# Shaping a nanobody against a Deinococcus peptidase domain

The target is a peptidase S24/S26A/S26B/S26C domain-containing protein from Deinococcus.

Target sequence: MRINPIVEKLKSGQEVTFKPRGNSMVPLIYSGQEVTLEPLTDQHVLKEKMIVYVQVAGNVYLHLISAIEGTRYQISNNRGRANGWVGRDRIYGVLKT

Starting nanobody, numbered sequentially along the chain: QVQLVESGGGLVQAGGSLRLSCAASGSILNIQVVGWYRQAPGKERELVAAIKVTTPSTYYADSVKGRFTISRDNAKNTVYLQMNSLKPEDTAVYYCAAYDLVGFDTYWGQGTQVTVSS

All structures and outcomes here come from computational prediction, and none is measured.

## CDR3 and the surrounding loops

Problem: In round 1, would the F104L variant outcompete the starting nanobody for the target?

Solution: Yes, it is predicted to. In CDR3, F104 lies against target K49 and M50, and leucine keeps both while adding K47. Its flexible, branched side chain may fit these long neighbours better than a flat ring. This variant becomes the template, the best design so far and the base for new substitutions.

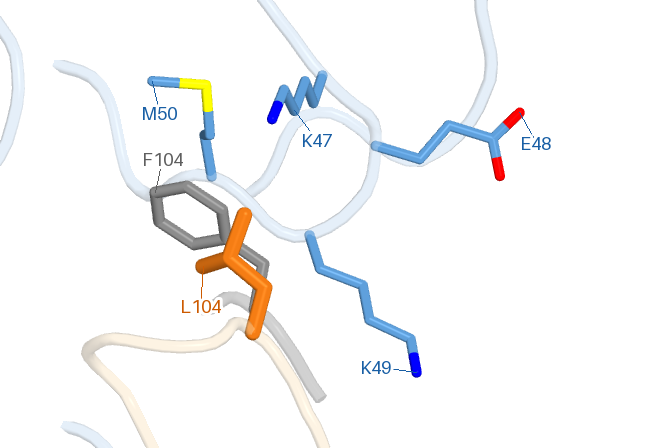
F104L beside target K47, E48, K49 and M50, with the old side chain gray, the new one orange and the target's residues blue. Each close-up shows one of several predicted models, with close polar atoms joined by dashes; only those that persist from model to model count as bonds in the text.

Problem: In round 2, which way, if any, does N30T+Q32S+Y99H move binding?

Solution: Upward: predicted binding improves, and all three join the template. CDR1 positions 30 and 32 have no lasting target contact before or after. In CDR3, H99 sits against target P27 and L28 as tyrosine did, and binder L101 now reaches L28 too. The smaller ring may make room for it, though no single substitution can take the credit.

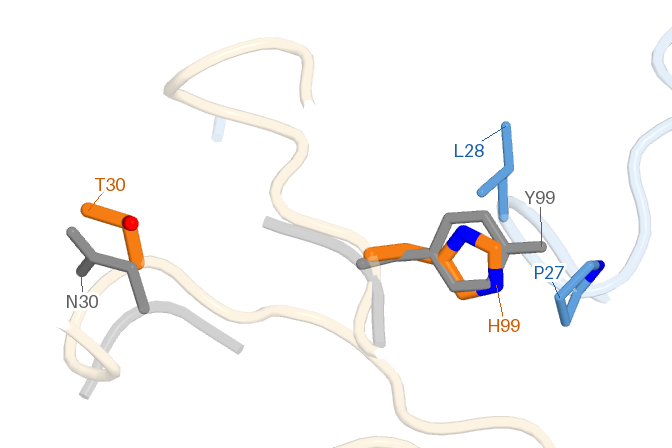
Y99H and N30T, with target P27 and L28.

Problem: If round 3 adds T54K+G103N+D105A, is the complex more or less stable?

Solution: More stable in the model, so these carry forward. Neither CDR2 position 54 nor CDR3 positions 103 and 105 engage the target consistently in either version, leaving the gain unexplained by contacts.

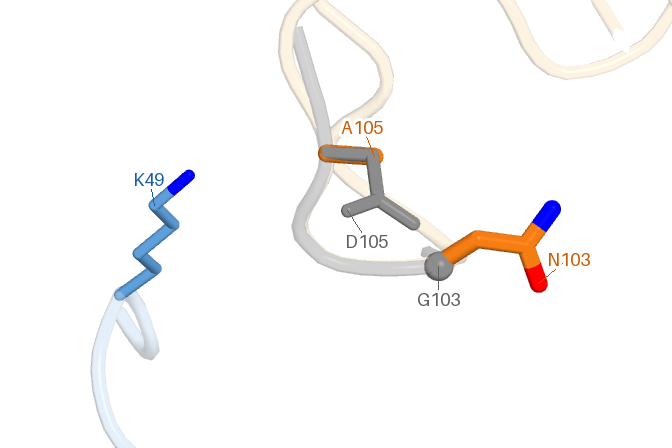
D105A and G103N, with target K49.

Problem: Would round 4's T58V+Y59F+V102Y outcompete the template?

Solution: Plausibly not; they are predicted to be evenly matched, and the template stays. In CDR2, position 58 still grazes target Y30, and F59 keeps tyrosine's contacts with target V26 and Y30. In CDR3, Y102 rests against target T97, which valine only skims, without a net benefit.

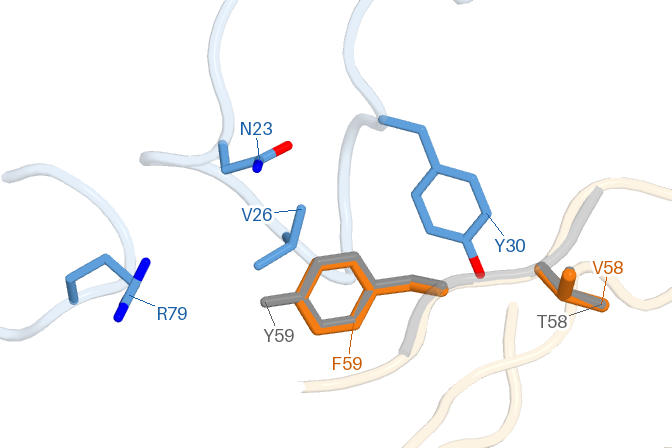
Y59F and T58V, with target N23, V26, Y30 and R79.

Problem: In round 5, does I28T shift binding up or down?

Solution: No shift is predicted, and it is not kept. This CDR1 position has no regular partner on the target as either isoleucine or threonine.

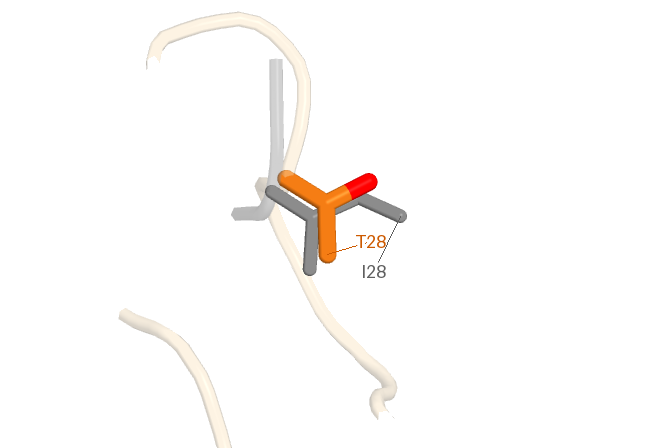
I28T, with no target residue near enough to draw.

Problem: With L104F in round 6, does the complex gain or lose stability?

Solution: It is predicted to lose stability, so L104 stays. This time phenylalanine touches target K47, K49 and M50, just as leucine does. Leucine's advantage therefore seems to lie in how it fits, more than in simply reaching K47.

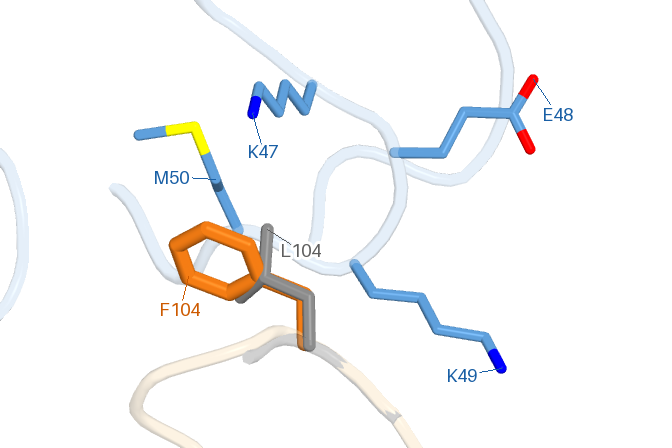
L104F beside target K47, E48, K49 and M50.

## CDR2 and the target's Y30 loop

Problem: Would round 7's P56G beat the template to the target?

Solution: Yes, the prediction favors it, and G56 joins the template. Neither residue holds a contact with the target. Swapping rigid proline for flexible glycine may let CDR2 settle more comfortably, but that is an inference.

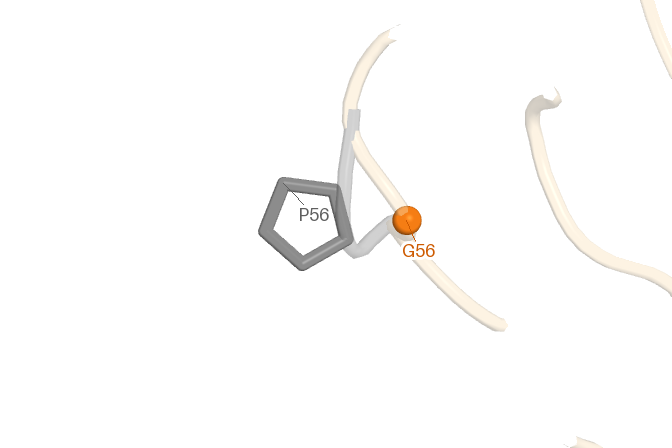
P56G, with no target residue within drawing range.

Problem: In round 8, which direction does binding take with I51F?

Solution: Downward, by the prediction, so the binder keeps I51. Both side chains at this CDR2 position only brush target Y30, so contacts do not explain the loss. The bulkier ring might disturb the nanobody's own packing.

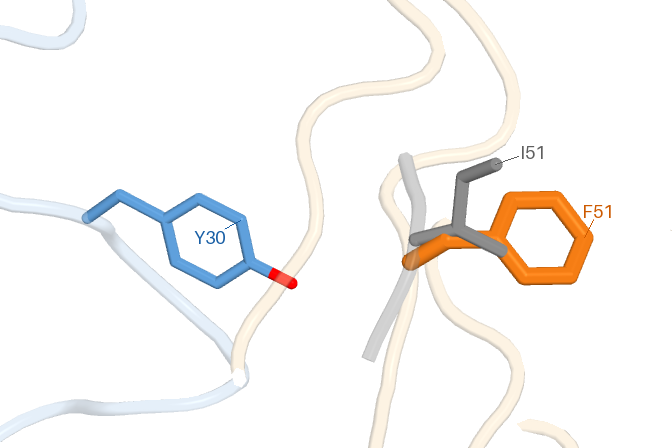
Binder substitution I51F, with target Y30.

## CDR3 along the target's strands

Problem: If round 9 introduces S57Q+V102T+L104G, is the complex more or less stable?

Solution: Far less stable in the model, and the set is dropped. Q57 in CDR2 still meets target Y30, and T102 still skims target T97. Glycine, however, trades leucine's contacts with target K47, K49 and M50 for a faint touch of K49. The template's hydrogen bond from the binder's A50 backbone to Y30 also disappears. Losing the leucine is a likely contributor, though it is not isolated.

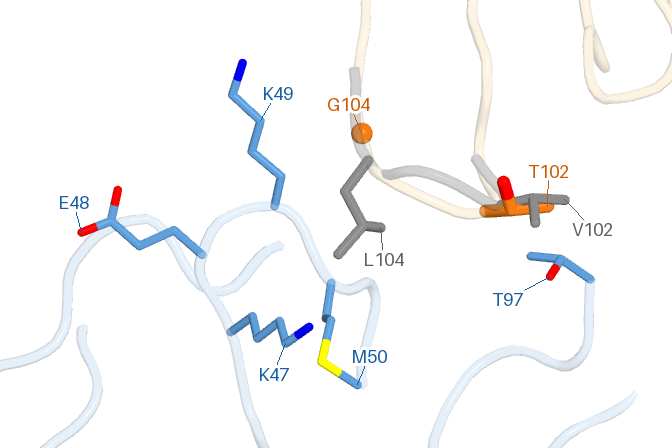
L104G and V102T, with target K47, E48, K49, M50 and T97.

Problem: In round 10, would L101N outcompete the template?

Solution: No, it is predicted to lose by a wide margin, and L101 stays. Leucine lies against target L28, whereas asparagine leaves it for target T97. As the only substitution, it suggests that the greasy leucine pairing matters greatly and that a polar residue against T97 is a poor replacement.

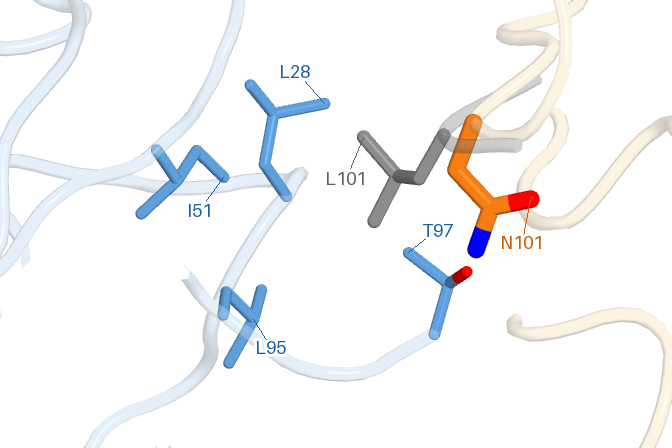
L101N among target L28, I51, L95 and T97.

Problem: Which way does binding go with S57Y+L101P+L104Y in round 11?

Solution: Steeply downward in the prediction, so none is kept. Y57 and Y104 retain their predecessors' target partners, but P101 moves from target L28 to T97, and binder A50 loses its backbone bond to target Y30. The departure from L28 echoes round 10, although any of the three could contribute.

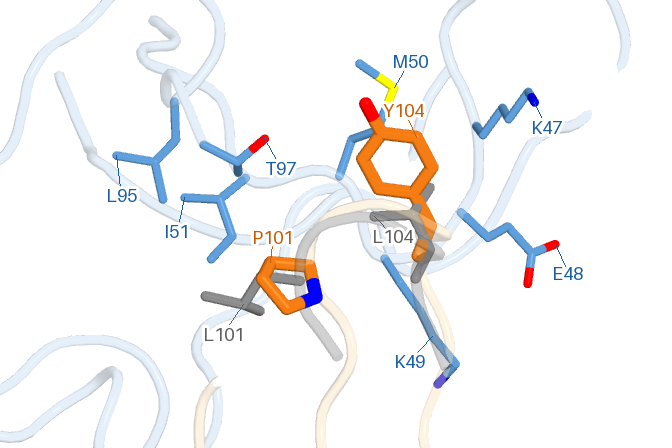
L104Y and L101P, with target residues including K47, K49, M50 and T97.

Problem: Does S57G+Y59F+L104F, in round 12, leave the complex more or less stable?

Solution: Less stable, as modelled, and the template stands. G57 replaces serine's packing against target Y30 with a backbone hydrogen bond. F59 still covers target V26 and Y30 but lacks the hydroxyl, and the template's bond from Y59 to target R79 goes. F104 keeps leucine's partners. Since L104F is unfavorable alone, the other two need not be at fault.

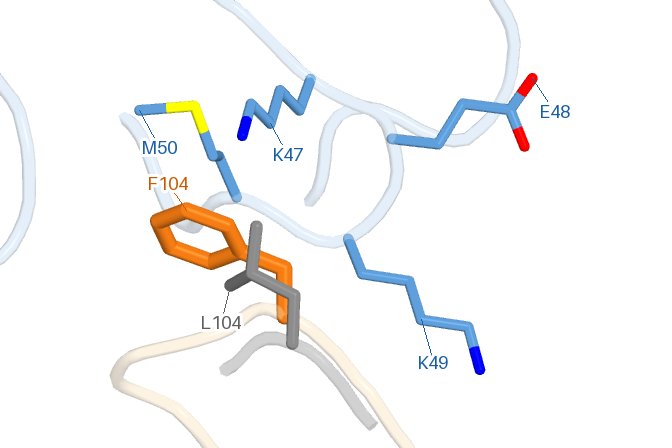
L104F, with target K47, E48, K49 and M50.

## The target's P27 to Q33 stretch

Problem: Would round 13's K52Q win the target from the template?

Solution: No, it is expected to lose, so K52 stays. This CDR2 lysine lies along target Y30 and hydrogen-bonds to target Q33 and the backbone of L28. Glutamine keeps Y30 and Q33 but drops the L28 bond, and binder A50's bond to Y30 goes too. Lysine's longer reach and charged tip may hold this network together.

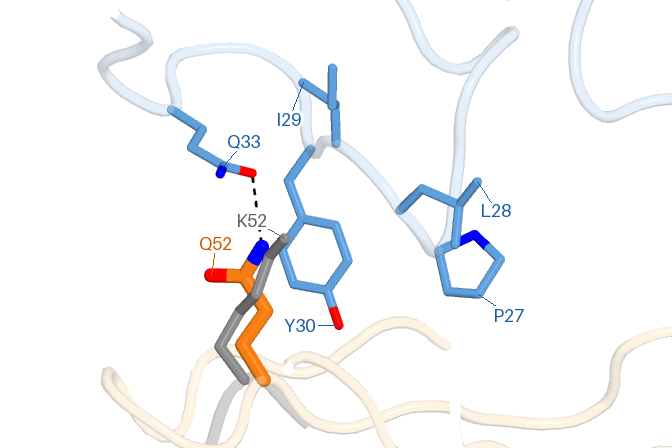
K52Q beside target P27, L28, I29, Y30 and Q33.

Problem: In round 14, does V53I raise or lower binding?

Solution: Neither, according to the prediction, and the template keeps valine. Although it sits next to binder K52, this CDR2 position makes no sustained target contact with either side chain.

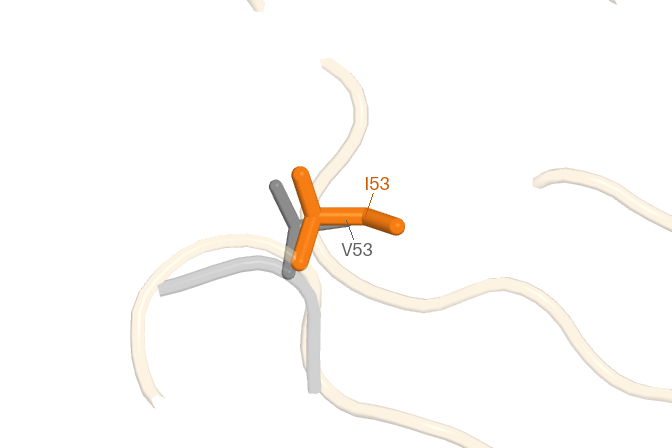
V53I, with no target residue close enough to show.

Problem: If V33P+I51L+S57T goes into the binder in round 15, how does the complex's stability change?

Solution: Predicted stability falls sharply, and the set is discarded. P33 in CDR1 still meets target P27, and T57 still meets target Y30. Binder L51 and K52 gain backbone bonds to Y30, and binder Y59 reaches target N23. Meanwhile, the bonds from binder A50 to Y30 and from K52 to the target's L28 backbone vanish. This suggests that CDR2 shifts against the target loop, with new contacts failing to compensate.

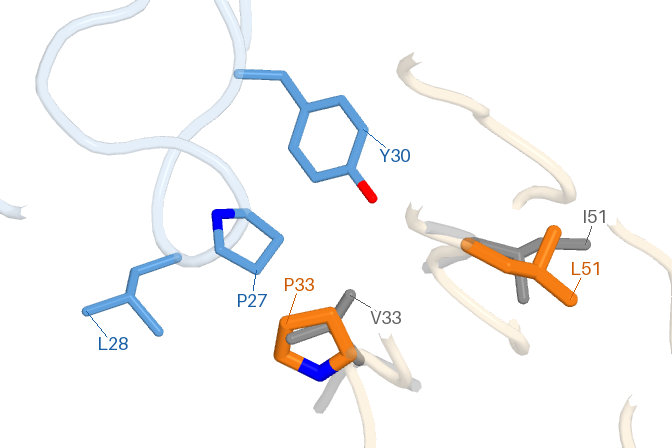
V33P and I51L, with target P27, L28 and Y30.

Problem: In round 16, would K52G+T58R+V102I outcompete the template?

Solution: No, it is predicted to fall far behind and is not adopted. Glycine gives up lysine's contacts with target L28, Y30 and Q33 for just a backbone bond to Y30. Binder positions 58 and 102 remain at the fringes of target Y30 and T97, respectively. Given round 13, the missing lysine is the likeliest cause.

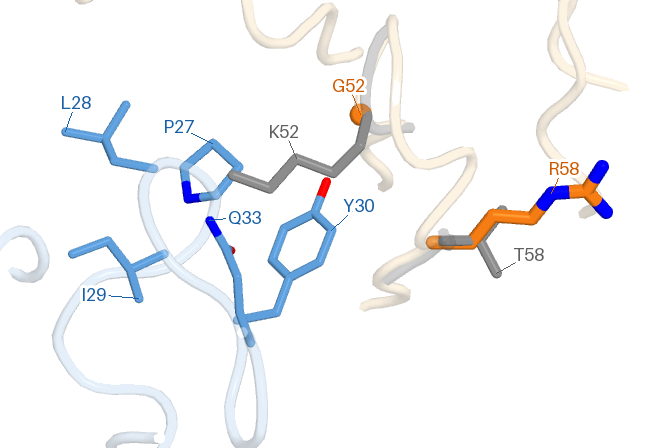
K52G and T58R, with target P27, L28, I29, Y30 and Q33.

Problem: In which direction does S57P+L101T+L104W move binding in round 17?

Solution: Far downward in the model, so the template is unchanged. P57 stays against target Y30, while W104 keeps target K49 and M50 and exchanges K47 for the target's I51. T101 leaves target L28 for T97, as asparagine and proline do. That recurring loss may explain much of the drop, though the substitutions are not separated.

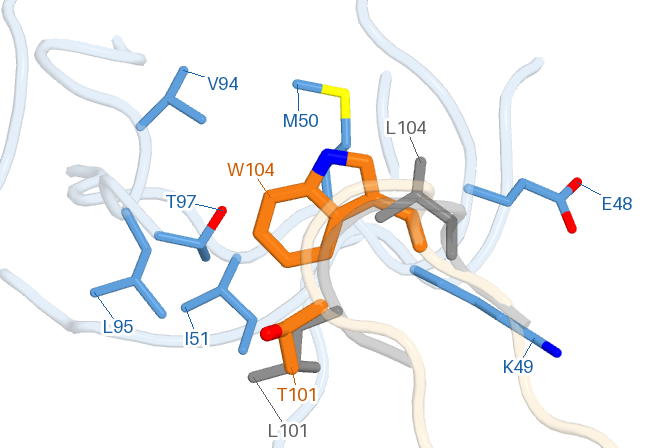
L104W and L101T, with target residues including K49, M50, I51 and T97.

## The interface as a whole

The best design is the template from round 7, carrying N30T+Q32S+T54K+P56G+Y99H+G103N+F104L+D105A. It is predicted to bind far better than the starting nanobody, and its interface is modelled with confidence.

Final sequence: QVQLVESGGGLVQAGGSLRLSCAASGSILTISVVGWYRQAPGKERELVAAIKVKTGSTYYADSVKGRFTISRDNAKNTVYLQMNSLKPEDTAVYYCAAHDLVNLATYWGQGTQVTVSS

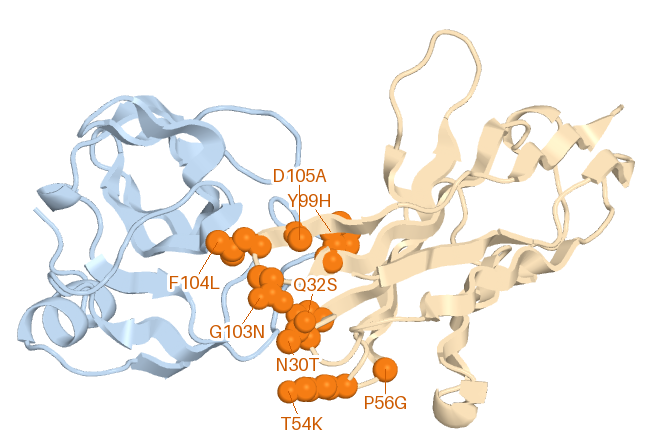
The final complex, with the target pale blue, the binder pale orange and side chains that differ from the start as orange spheres.

The predictions favor a binder that covers the target's hydrophobic V26, P27 and L28. Binder V33, A50, H99 and framework L47 gather around P27, with L47 also meeting V26 and H99 meeting L28. Position 101 appears to need a hydrophobic side chain that reaches L28, as leucine does.

Around target Y30, they favor a long hydrogen-bond donor, lysine, at binder position 52, along with the A50 backbone bond and a flexible glycine at 56. S57 and Y59 also lie against Y30, though neither is tested alone. Against target K47, K49 and M50, the preferred residue at 104 is the medium-sized, aliphatic leucine.

The predictions argue against shortening K52, making 101 polar, or placing phenylalanine at binder position 51 or 104. Glycine, tyrosine and tryptophan at 104 also look risky, as does V33P+I51L+S57T, but that evidence comes only from combined substitutions.